Target, a WYL domain-containing protein from Clostridia: MTGRKFEVAADFSLEDYLQNSLGIERGPQVYEVIIRFHRDQARWIKERQWHPGQVMEELPDGGLVLKMHLSGLQEVKRWVLSFGSRAEVLAPPELRREVAREAKELAALYDHI

Starting antibody Fv, numbered sequentially along each chain: VH: QVQLKESGPGLVAPSQSLSITCTVSGFSLTRDSINWVRQPPEKGLEWLGMILSNGSTNYNSALKSRLSITKDNSKSQVFLKMNSLQTDDTARYYCAMPDYVRNIYYWGQGTLVTVSA VL: NIMMTQSPSSLAVSAGEKVTMSCKSSQSLSDDDFEDNPLAWYQQKPGQSPKLLIYWASKRASGVPDRFTGSGSGTDFTLTINSVQTEDLAVYYCHQFLTIQTFGGGTKLEIK

Structure prediction before any mutation:
């Protein structure tokens, strides 16, 4: 099984991700999560297996689209935010809204600079 | 070139089951999800459910007990099954695929299903 | 489920006129005026499949003419056609995709 051993990345754990996926409450049992990565981030993302059954599409501009099927959105929200402006949630709308709200609140913390 | 085409029975008697096949081309069912939507005559659109690229399904909760969506990736086919048909299940049935990257929503032509004795 | 209510149910105008139509959701689709609202508009011409016009409330889909504009946020959304053309004869549907997807009942546009 090649590619199953991840480097120690402080901001993401496959085991934690899978455990949090079991905590879905009230929405669809499975979410299709689609994230677009800027070309500066794409190589790092492309070289890893983040979730079993993930699908990737390379974009003409050098970017990357990652699709995953997740049963919870809590950990993927944190993970996406760790990339700053180099990652954009395209779906689902619930996750996109949560990331956007967090980004707005974060920007407010720095608006005195 | 992305295309979707529905094929169904046309006429079905009440209490019977409906089976519709969506045949796709220009993309892979292992990478993209398929939605089912129906439209009764002279009425609006109703989302029925979807099958994700990994085979997981989500259904409209009002119809969930009667619906089953499956697929065969190697044949590029998605199947909609609906049990216990009634006359108000008469509709044009569509399969559709949203492309969130390109901001396009691909629809089949739809297939008319009439539920009548 | 989030209910989508469209008004008017139908209208008739002459070519070249400006048309607006309304779509209201039973729950807010967003917490912020600035954020993308998961709302789409579709055009369905007689005998055809729906065609995406607008997504995220205000963004035109590929190939959609500039005369079509979407606006609104929260619970109140509007589709505007600045100068109606004869080929715009259709039923227009709004669609929320925040949760279990639901569609409005449609607004039928007729051209005199």
């Amino acid at each position: 099984m090649t590619g199953r051993k991840f480097e120690v990345a402080a901001d993401f754990s496959l085991e934690d991700y899978l455990q949090n996926s079991l905590g879905i409450e009230r929405g669809p049992q499975v979410y299709e999560v689609i994230i677009r990565f800027h070309r500066d981030q794409a190589r790092w993302i492309k070289e890893r297996q983040w979730h079993p059954g993930q699908v990737m599409e390379e974009l003409p501009d050098g970017g990357l689209v990652l699709k995953m099927h997740l049963s919870g959105l809590q950990e993927v929200k944190r993970w996406v935010l760790s990339f700053g402006s180099r990652a954009e949630v395209l779906a689902p709308p619930e996750l996109r809204r949560e990331v956007a709200r967090e980004a707005k609140e974060l920007a407010a913390l720095y608006d005195h600079i | 070139q992305v295309q979707l085409k529905e094929s169904g029975p046309g006429l079905v008697a009440p209490s019977q089951s409906l089976s519709i096949t969506c045949t796709v081309s220009g993309f892979s069912l292992t990478r993209d999800s398929i939605n089912w939507v129906r439209q009764p005559p002279e009425k609006g659109l109703e989302w029925l459910g979807m099958i994700l690229s990994n085979g997981s399904t989500n259904y409209n909760s009002a119809l969930k007990s009667r619906l089953s969506i499956t697929k065969d990736n190697s044949k590029s086919q998605v199947f909609l099954k609906m049990n216990s048909l009634q006359t108000d299940d008469t509709a044009r049935y569509y399969c559709a695929m949203p492309d969130y990257v390109r901001n396009i929503y691909y629809w089949g032509q739809g297939t008319l299903v009439t539920v009548s004795a | 489920n989030i209910m989508m209510t469209q008004s008017p149910s139908s209208l008739a105008v002459s070519a070249g006129e400006k048309v607006t139509m309304s779509c209201k959701s039973s729950q807010s689709l967003s917490d912020d005026d600035f954020e993308d609202n998961p709302l789409a508009w579709y055009q369905q011409k007689p005998g055809q499949s729906p065609k995406l016009l607008i997504y995220w409330a205000s963004k035109r889909a590929s190939g959609v003419p500039d005369r079509f504009t979407g606006s609104g946020s929260g619970t109140d959304f509007t589709l505007t056609i600045n100068s109606v053309q004869t080929e715009d004869l259709a039923v227009y549907y709004c669609h929320q995709f925040l949760t279990i997807q639901t569609f409005g009942g449609g607004t039928k546009l007729e051209i005199k």

All structures and effects on binding described here come from computation, not experiment.

## Design 1

What does heavy-chain L52K do to the starting antibody, the first parent?

Result: The edit is predicted to be severely damaging. Heavy-chain Leu52 rests against the target's Val30, Glu32 and His69, and with lysine the antibody cannot be placed reliably. Although lysine might seem a good partner for that glutamate, the site probably needs leucine's branched, nonpolar shape.

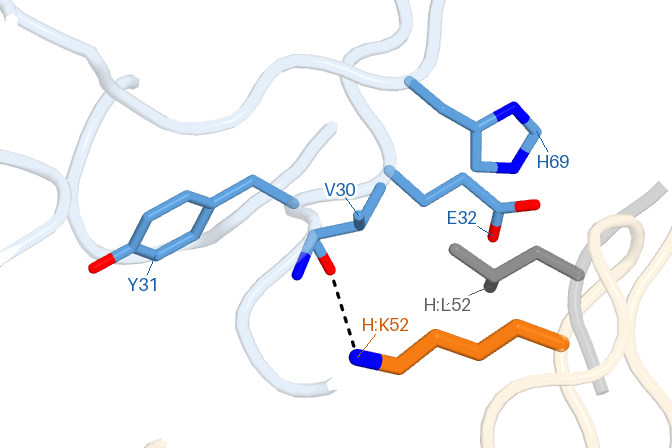
Heavy-chain L52K beside target Val30, Tyr31, Glu32 and His69, with the old side chain gray, the new one orange and target residues blue. Each close-up shows one of several predicted models, with close polar atoms joined by dashes; the text goes by what most predictions agree on, which may be fewer bonds.

## Design 2

How does heavy-chain N58L compare with the parent?

Result: It is predicted to be tolerated, but brings no gain and is not kept. Heavy-chain Asn58 only grazes target Gln29 and Val30, and leucine finds no lasting contact. The antibody shifts and heavy-chain Ser56 leaves target Val30, apparently at little cost.

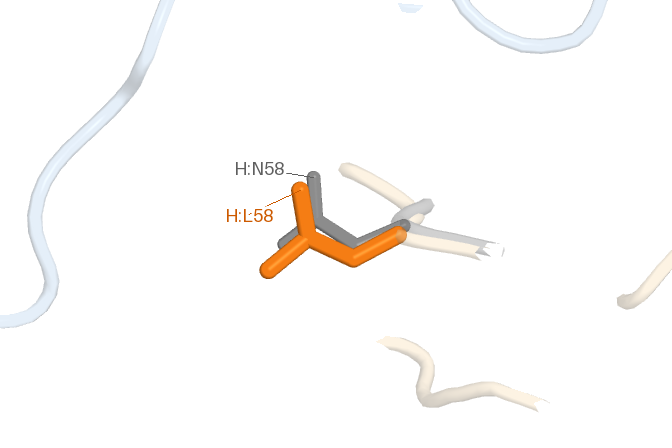
Heavy-chain N58L, with the parent overlaid on the new pose and no target residue near enough to draw.

## Design 3

What follows from light-chain L98N?

Result: This edit is predicted to be highly advantageous, and the design becomes the parent. Light-chain Leu98 merely brushes Pro93, Glu94 and Arg97 on a target helix, whereas asparagine sits against Glu94 and hydrogen-bonds to Arg97. Nearby, light-chain Asp31 gains a salt bridge to target Arg101, and light-chain Thr99 gains packing against target Tyr31 and a backbone hydrogen bond to target Glu94. A polar amide probably suits this charged patch better than a hydrocarbon does.

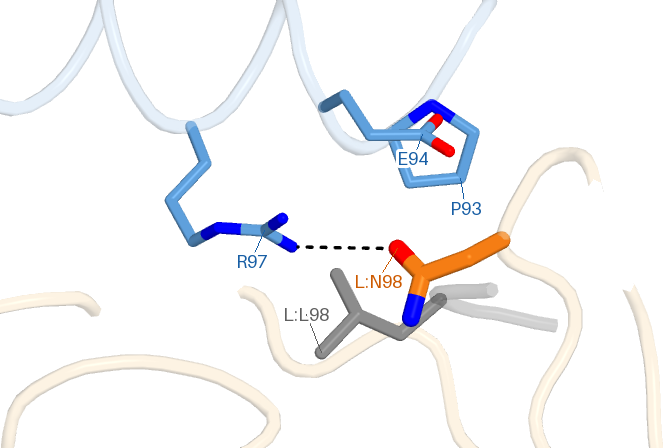
Light-chain L98N with target Pro93, Glu94 and Arg97.

## Design 4

What happens with light-chain T99F, one position along?

Result: The edit is predicted to be damaging and is dropped. Phenylalanine keeps threonine's packing against target Gln29 and Tyr31 and its backbone bond to target Glu94, but has no hydroxyl for the side-chain bond to that glutamate. Light-chain Asn98 also loses its packing there, and heavy-chain Asn58 loses a hydrogen bond to the backbone of target Val30. The ring seems to unsettle a polar network.

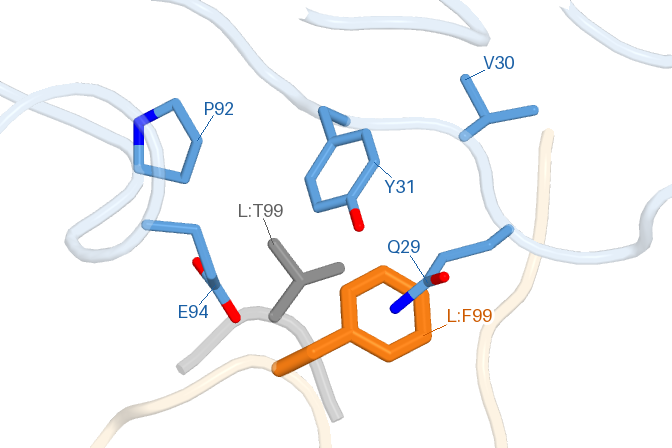
Light-chain T99F with target Gln29, Tyr31 and Glu94 among the surrounding residues.

## Design 5

How does the antibody respond to light-chain D31P?

Result: Proline is predicted to be tolerated, and the parent stays. Light-chain Asp31 forms a salt bridge with target Arg101, while proline leans against target Arg97 instead. Either the bridge contributes little or the new packing offsets its loss.

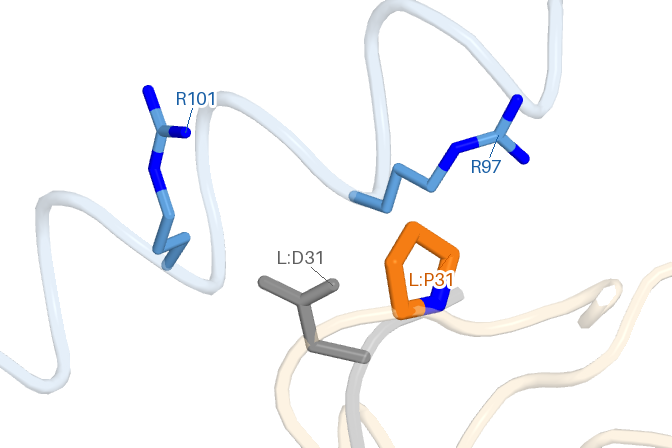
Light-chain D31P with target Arg97 and Arg101.

## Design 6

What is the effect of heavy-chain S53G together with light-chain F97M?

Result: The pair is predicted to be advantageous, and both edits join light-chain L98N in the new parent. Heavy-chain Ser53 hydrogen-bonds to target His69, which glycine hardly reaches. Light-chain Phe97 lies against target Pro93, which methionine only skims. These diminished contacts do not explain the gain, and neither edit can be credited alone.

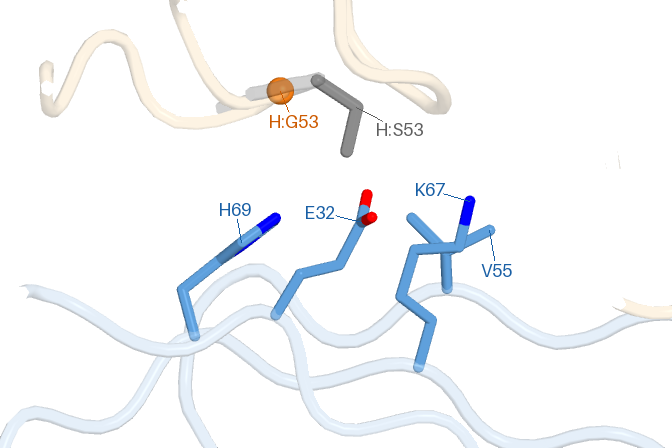
Heavy-chain S53G with target Glu32, Val55, Lys67 and His69.

## Design 7

How do light-chain F34Y and N98S fare together?

Result: They are predicted to be damaging, so neither is kept. Light-chain Phe34 has no stable contact, whereas tyrosine hydrogen-bonds to target Arg96 and lies along Arg96, Arg97 and Ala100. Serine, however, gives up light-chain Asn98's packing against target Glu94 and its bond to target Arg97. Target Lys104 also trades a salt bridge with light-chain Asp32 for packing with light-chain Asp33. The losses plausibly outweigh the gains, though the edits are not tested separately.

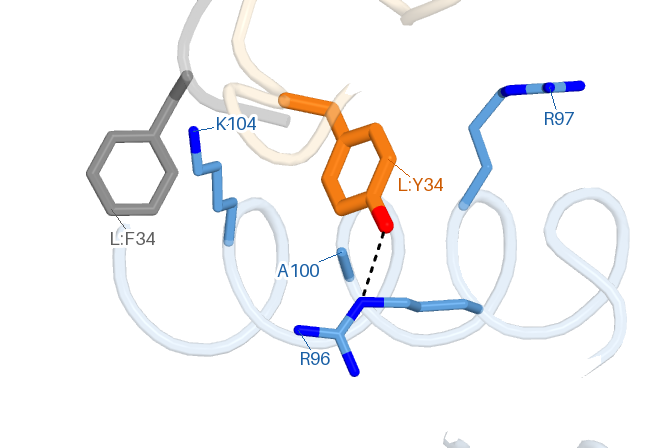
Light-chain F34Y with target Arg96, Arg97, Ala100 and Lys104.

## Design 8

What does heavy-chain Y105R do in CDR-H3?

Result: Arginine here is predicted to be severely damaging and is discarded. Neither side chain holds a contact with the target, but the loop's other contacts change. Heavy-chain Tyr100 leaves target Ala91 for Glu57, Val65 and Lys67, heavy-chain Val101 loses target Val65, and heavy-chain Arg102 loses its salt bridge to target Glu57. Heavy-chain Tyr105 may therefore support the loop's shape.

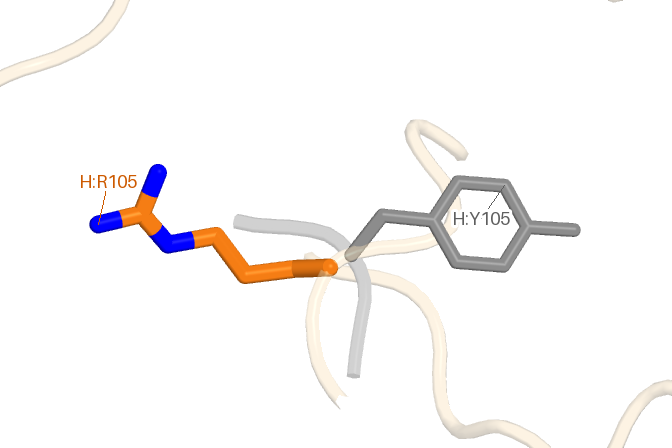
Heavy-chain Y105R, with no target residue close enough to show.

## Design 9

What comes of combining heavy-chain D32N with light-chain F34D?

Result: The combination is predicted to be tolerated, leaving the parent in place. Heavy-chain Asp32's salt bridge to target Lys67 becomes a hydrogen bond. The new light-chain Asp34 just reaches target Lys104, where phenylalanine has no lasting partner, and light-chain Asp36 gains packing against target Arg96. A neutral polar partner may suffice for target Lys67, unless the edits offset each other.

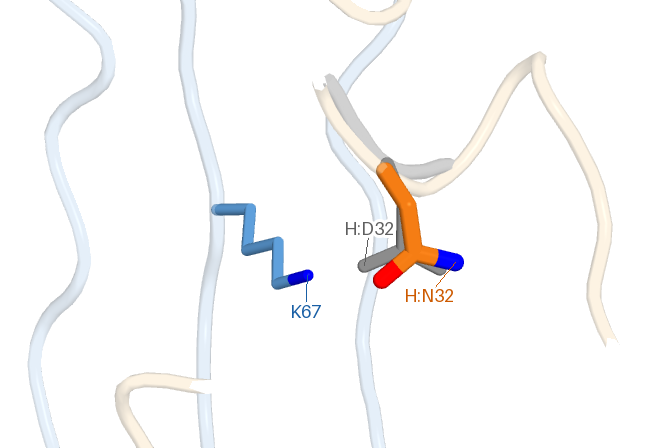
Heavy-chain D32N with target Lys67.

## Design 10

How does a design with heavy-chain R31K and light-chain T99I compare?

Result: These edits are predicted to be highly damaging and are not carried forward. Lysine retains heavy-chain Arg31's contacts with target Val55 and Lys67, but not its hydrogen bond to the backbone of target Met56. Isoleucine packs against target Gln29 and Tyr31 but, like phenylalanine in Design 4, loses the side-chain bond to target Glu94, and light-chain Asn98 again loses its packing. Light-chain Phe34 gains contact with target Arg101, while the salt bridge to target Lys104 disappears. Lost polar contacts are a likely cause, but each edit's share is unknown.

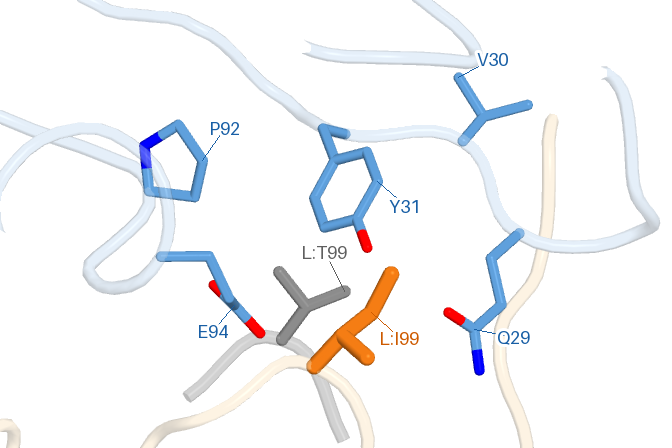
Light-chain T99I near target Gln29, Tyr31 and Glu94.

## Design 11

What do light-chain S30A and D31L do in CDR-L1?

Result: Together they are predicted to be damaging, and the parent stands. Light-chain residue 30 only grazes target Arg97 as either serine or alanine. In this parent, light-chain Asp31 lightly touches target Arg97 and Arg101, and leucine settles against the latter. Light-chain Asp33 gains a salt bridge to target Lys104, and light-chain Phe34 meets target Ala100. The added contacts leave the decline unexplained.

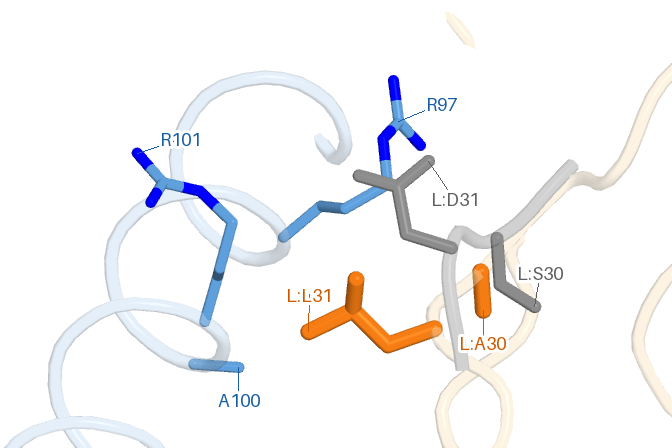
Light-chain S30A and D31L with target Arg97, Ala100 and Arg101.

## Design 12

What happens when heavy-chain L52S accompanies heavy-chain N58D?

Result: The pair is predicted to be severely damaging and is set aside. In the parent, heavy-chain Leu52 covers target Val30 and His69, and heavy-chain Asn58 hydrogen-bonds to that valine's backbone. The edited antibody yields no trustworthy arrangement on the target. The resemblance to Design 1 suggests that losing leucine matters, although the aspartate may contribute.

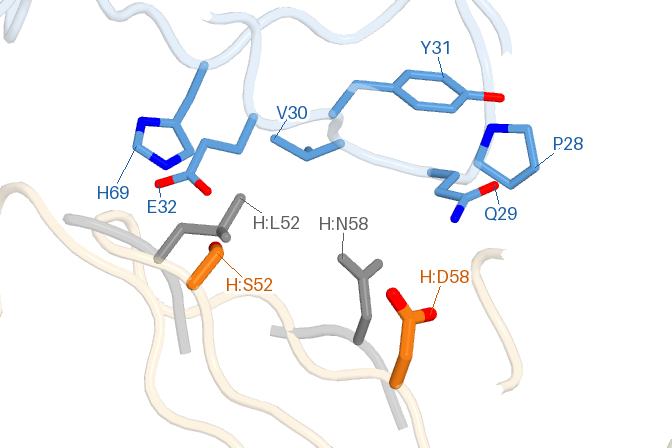
Heavy-chain L52S and N58D with target Pro28 through Glu32 and His69.

## Design 13

What difference does heavy-chain T30I make?

Result: Isoleucine is predicted to be tolerated, though it is not adopted. Both side chains make only glancing contact with target Val55, so this position probably lies too near the rim for the change in polarity to matter.

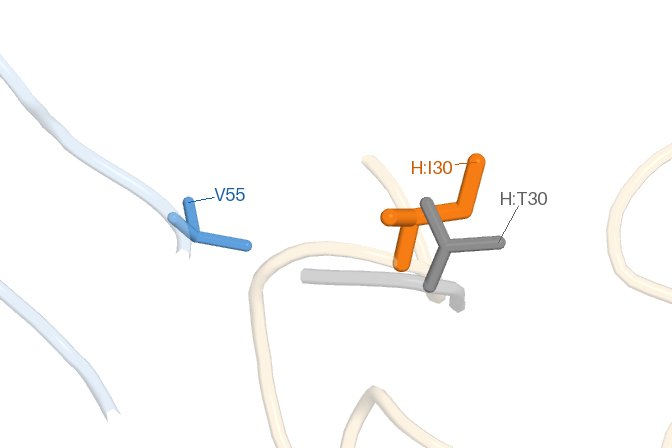
Heavy-chain T30I with target Val55.

## Design 14

How do heavy-chain D32W and S33Y affect the parent?

Result: The aromatic pair is predicted to be highly damaging and is dropped. Heavy-chain Asp32's salt bridge to target Lys67 and heavy-chain Ser33's hydrogen bond to target Glu32 both give way to simple packing. Light-chain Asp32 also loses its bridge to target Lys104. Bulky rings appear to be poor substitutes for small polar partners of these charged residues.

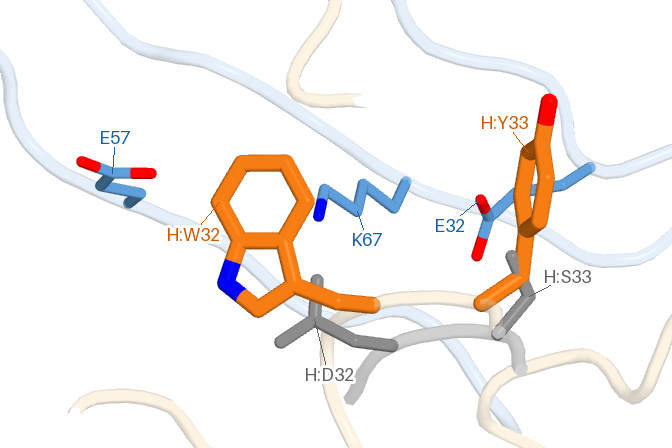
Heavy-chain D32W and S33Y with target Glu32, Glu57 and Lys67.

## What the predictions favor

Design 6 is the best overall. It carries heavy-chain S53G and light-chain F97M and L98N, a set predicted to be highly advantageous relative to the start, and its interface is modelled with confidence.

Final sequence: VH: QVQLKESGPGLVAPSQSLSITCTVSGFSLTRDSINWVRQPPEKGLEWLGMILGNGSTNYNSALKSRLSITKDNSKSQVFLKMNSLQTDDTARYYCAMPDYVRNIYYWGQGTLVTVSA VL: NIMMTQSPSSLAVSAGEKVTMSCKSSQSLSDDDFEDNPLAWYQQKPGQSPKLLIYWASKRASGVPDRFTGSGSGTDFTLTINSVQTEDLAVYYCHQMNTIQTFGGGTKLEIK

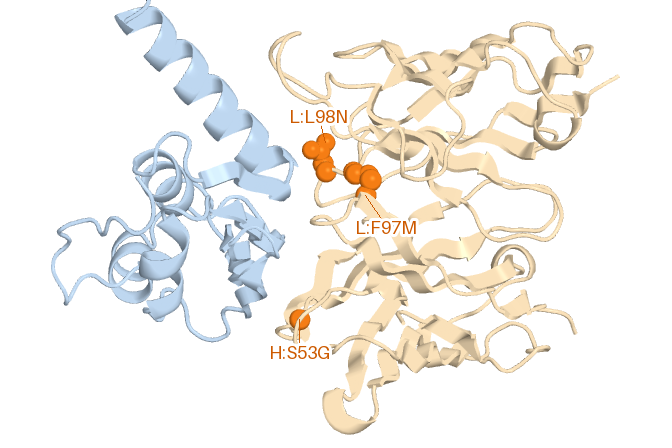
The final complex, with the target pale blue, the antibody pale orange and side chains that differ from the start as orange spheres.

Along the target's strands and adjoining loop, the predictions favor nonpolar packing bordered by polar partners. Heavy-chain Leu52 covers target Val30 and His69, while heavy-chain Tyr100 and Val101 meet target Ile34, Ala91 and Val65. Heavy-chain Arg31 and Arg102 reach the target's Met56 backbone and Glu57, and small polar residues at heavy-chain 32 and 33 suit target Lys67 and Glu32.

On the target's helix, they favor an amide at light-chain 98 and a hydroxyl at light-chain 99 for target Arg97 and Glu94. Light-chain Asp32 and Asp36 pair with target Lys104 and Arg96, and light-chain Pro38 and Trp56 cover target Pro93. Heavy-chain Gly53 and light-chain Met97 are supported only as a pair.

The predictions argue against charged or small polar residues at heavy-chain 52, paired aromatics at heavy-chain 32 and 33, hydrophobic replacements at light-chain 99, and arginine at heavy-chain 105. Across this charged surface, they generally favor preserving well-placed hydrogen bonds over adding bulk.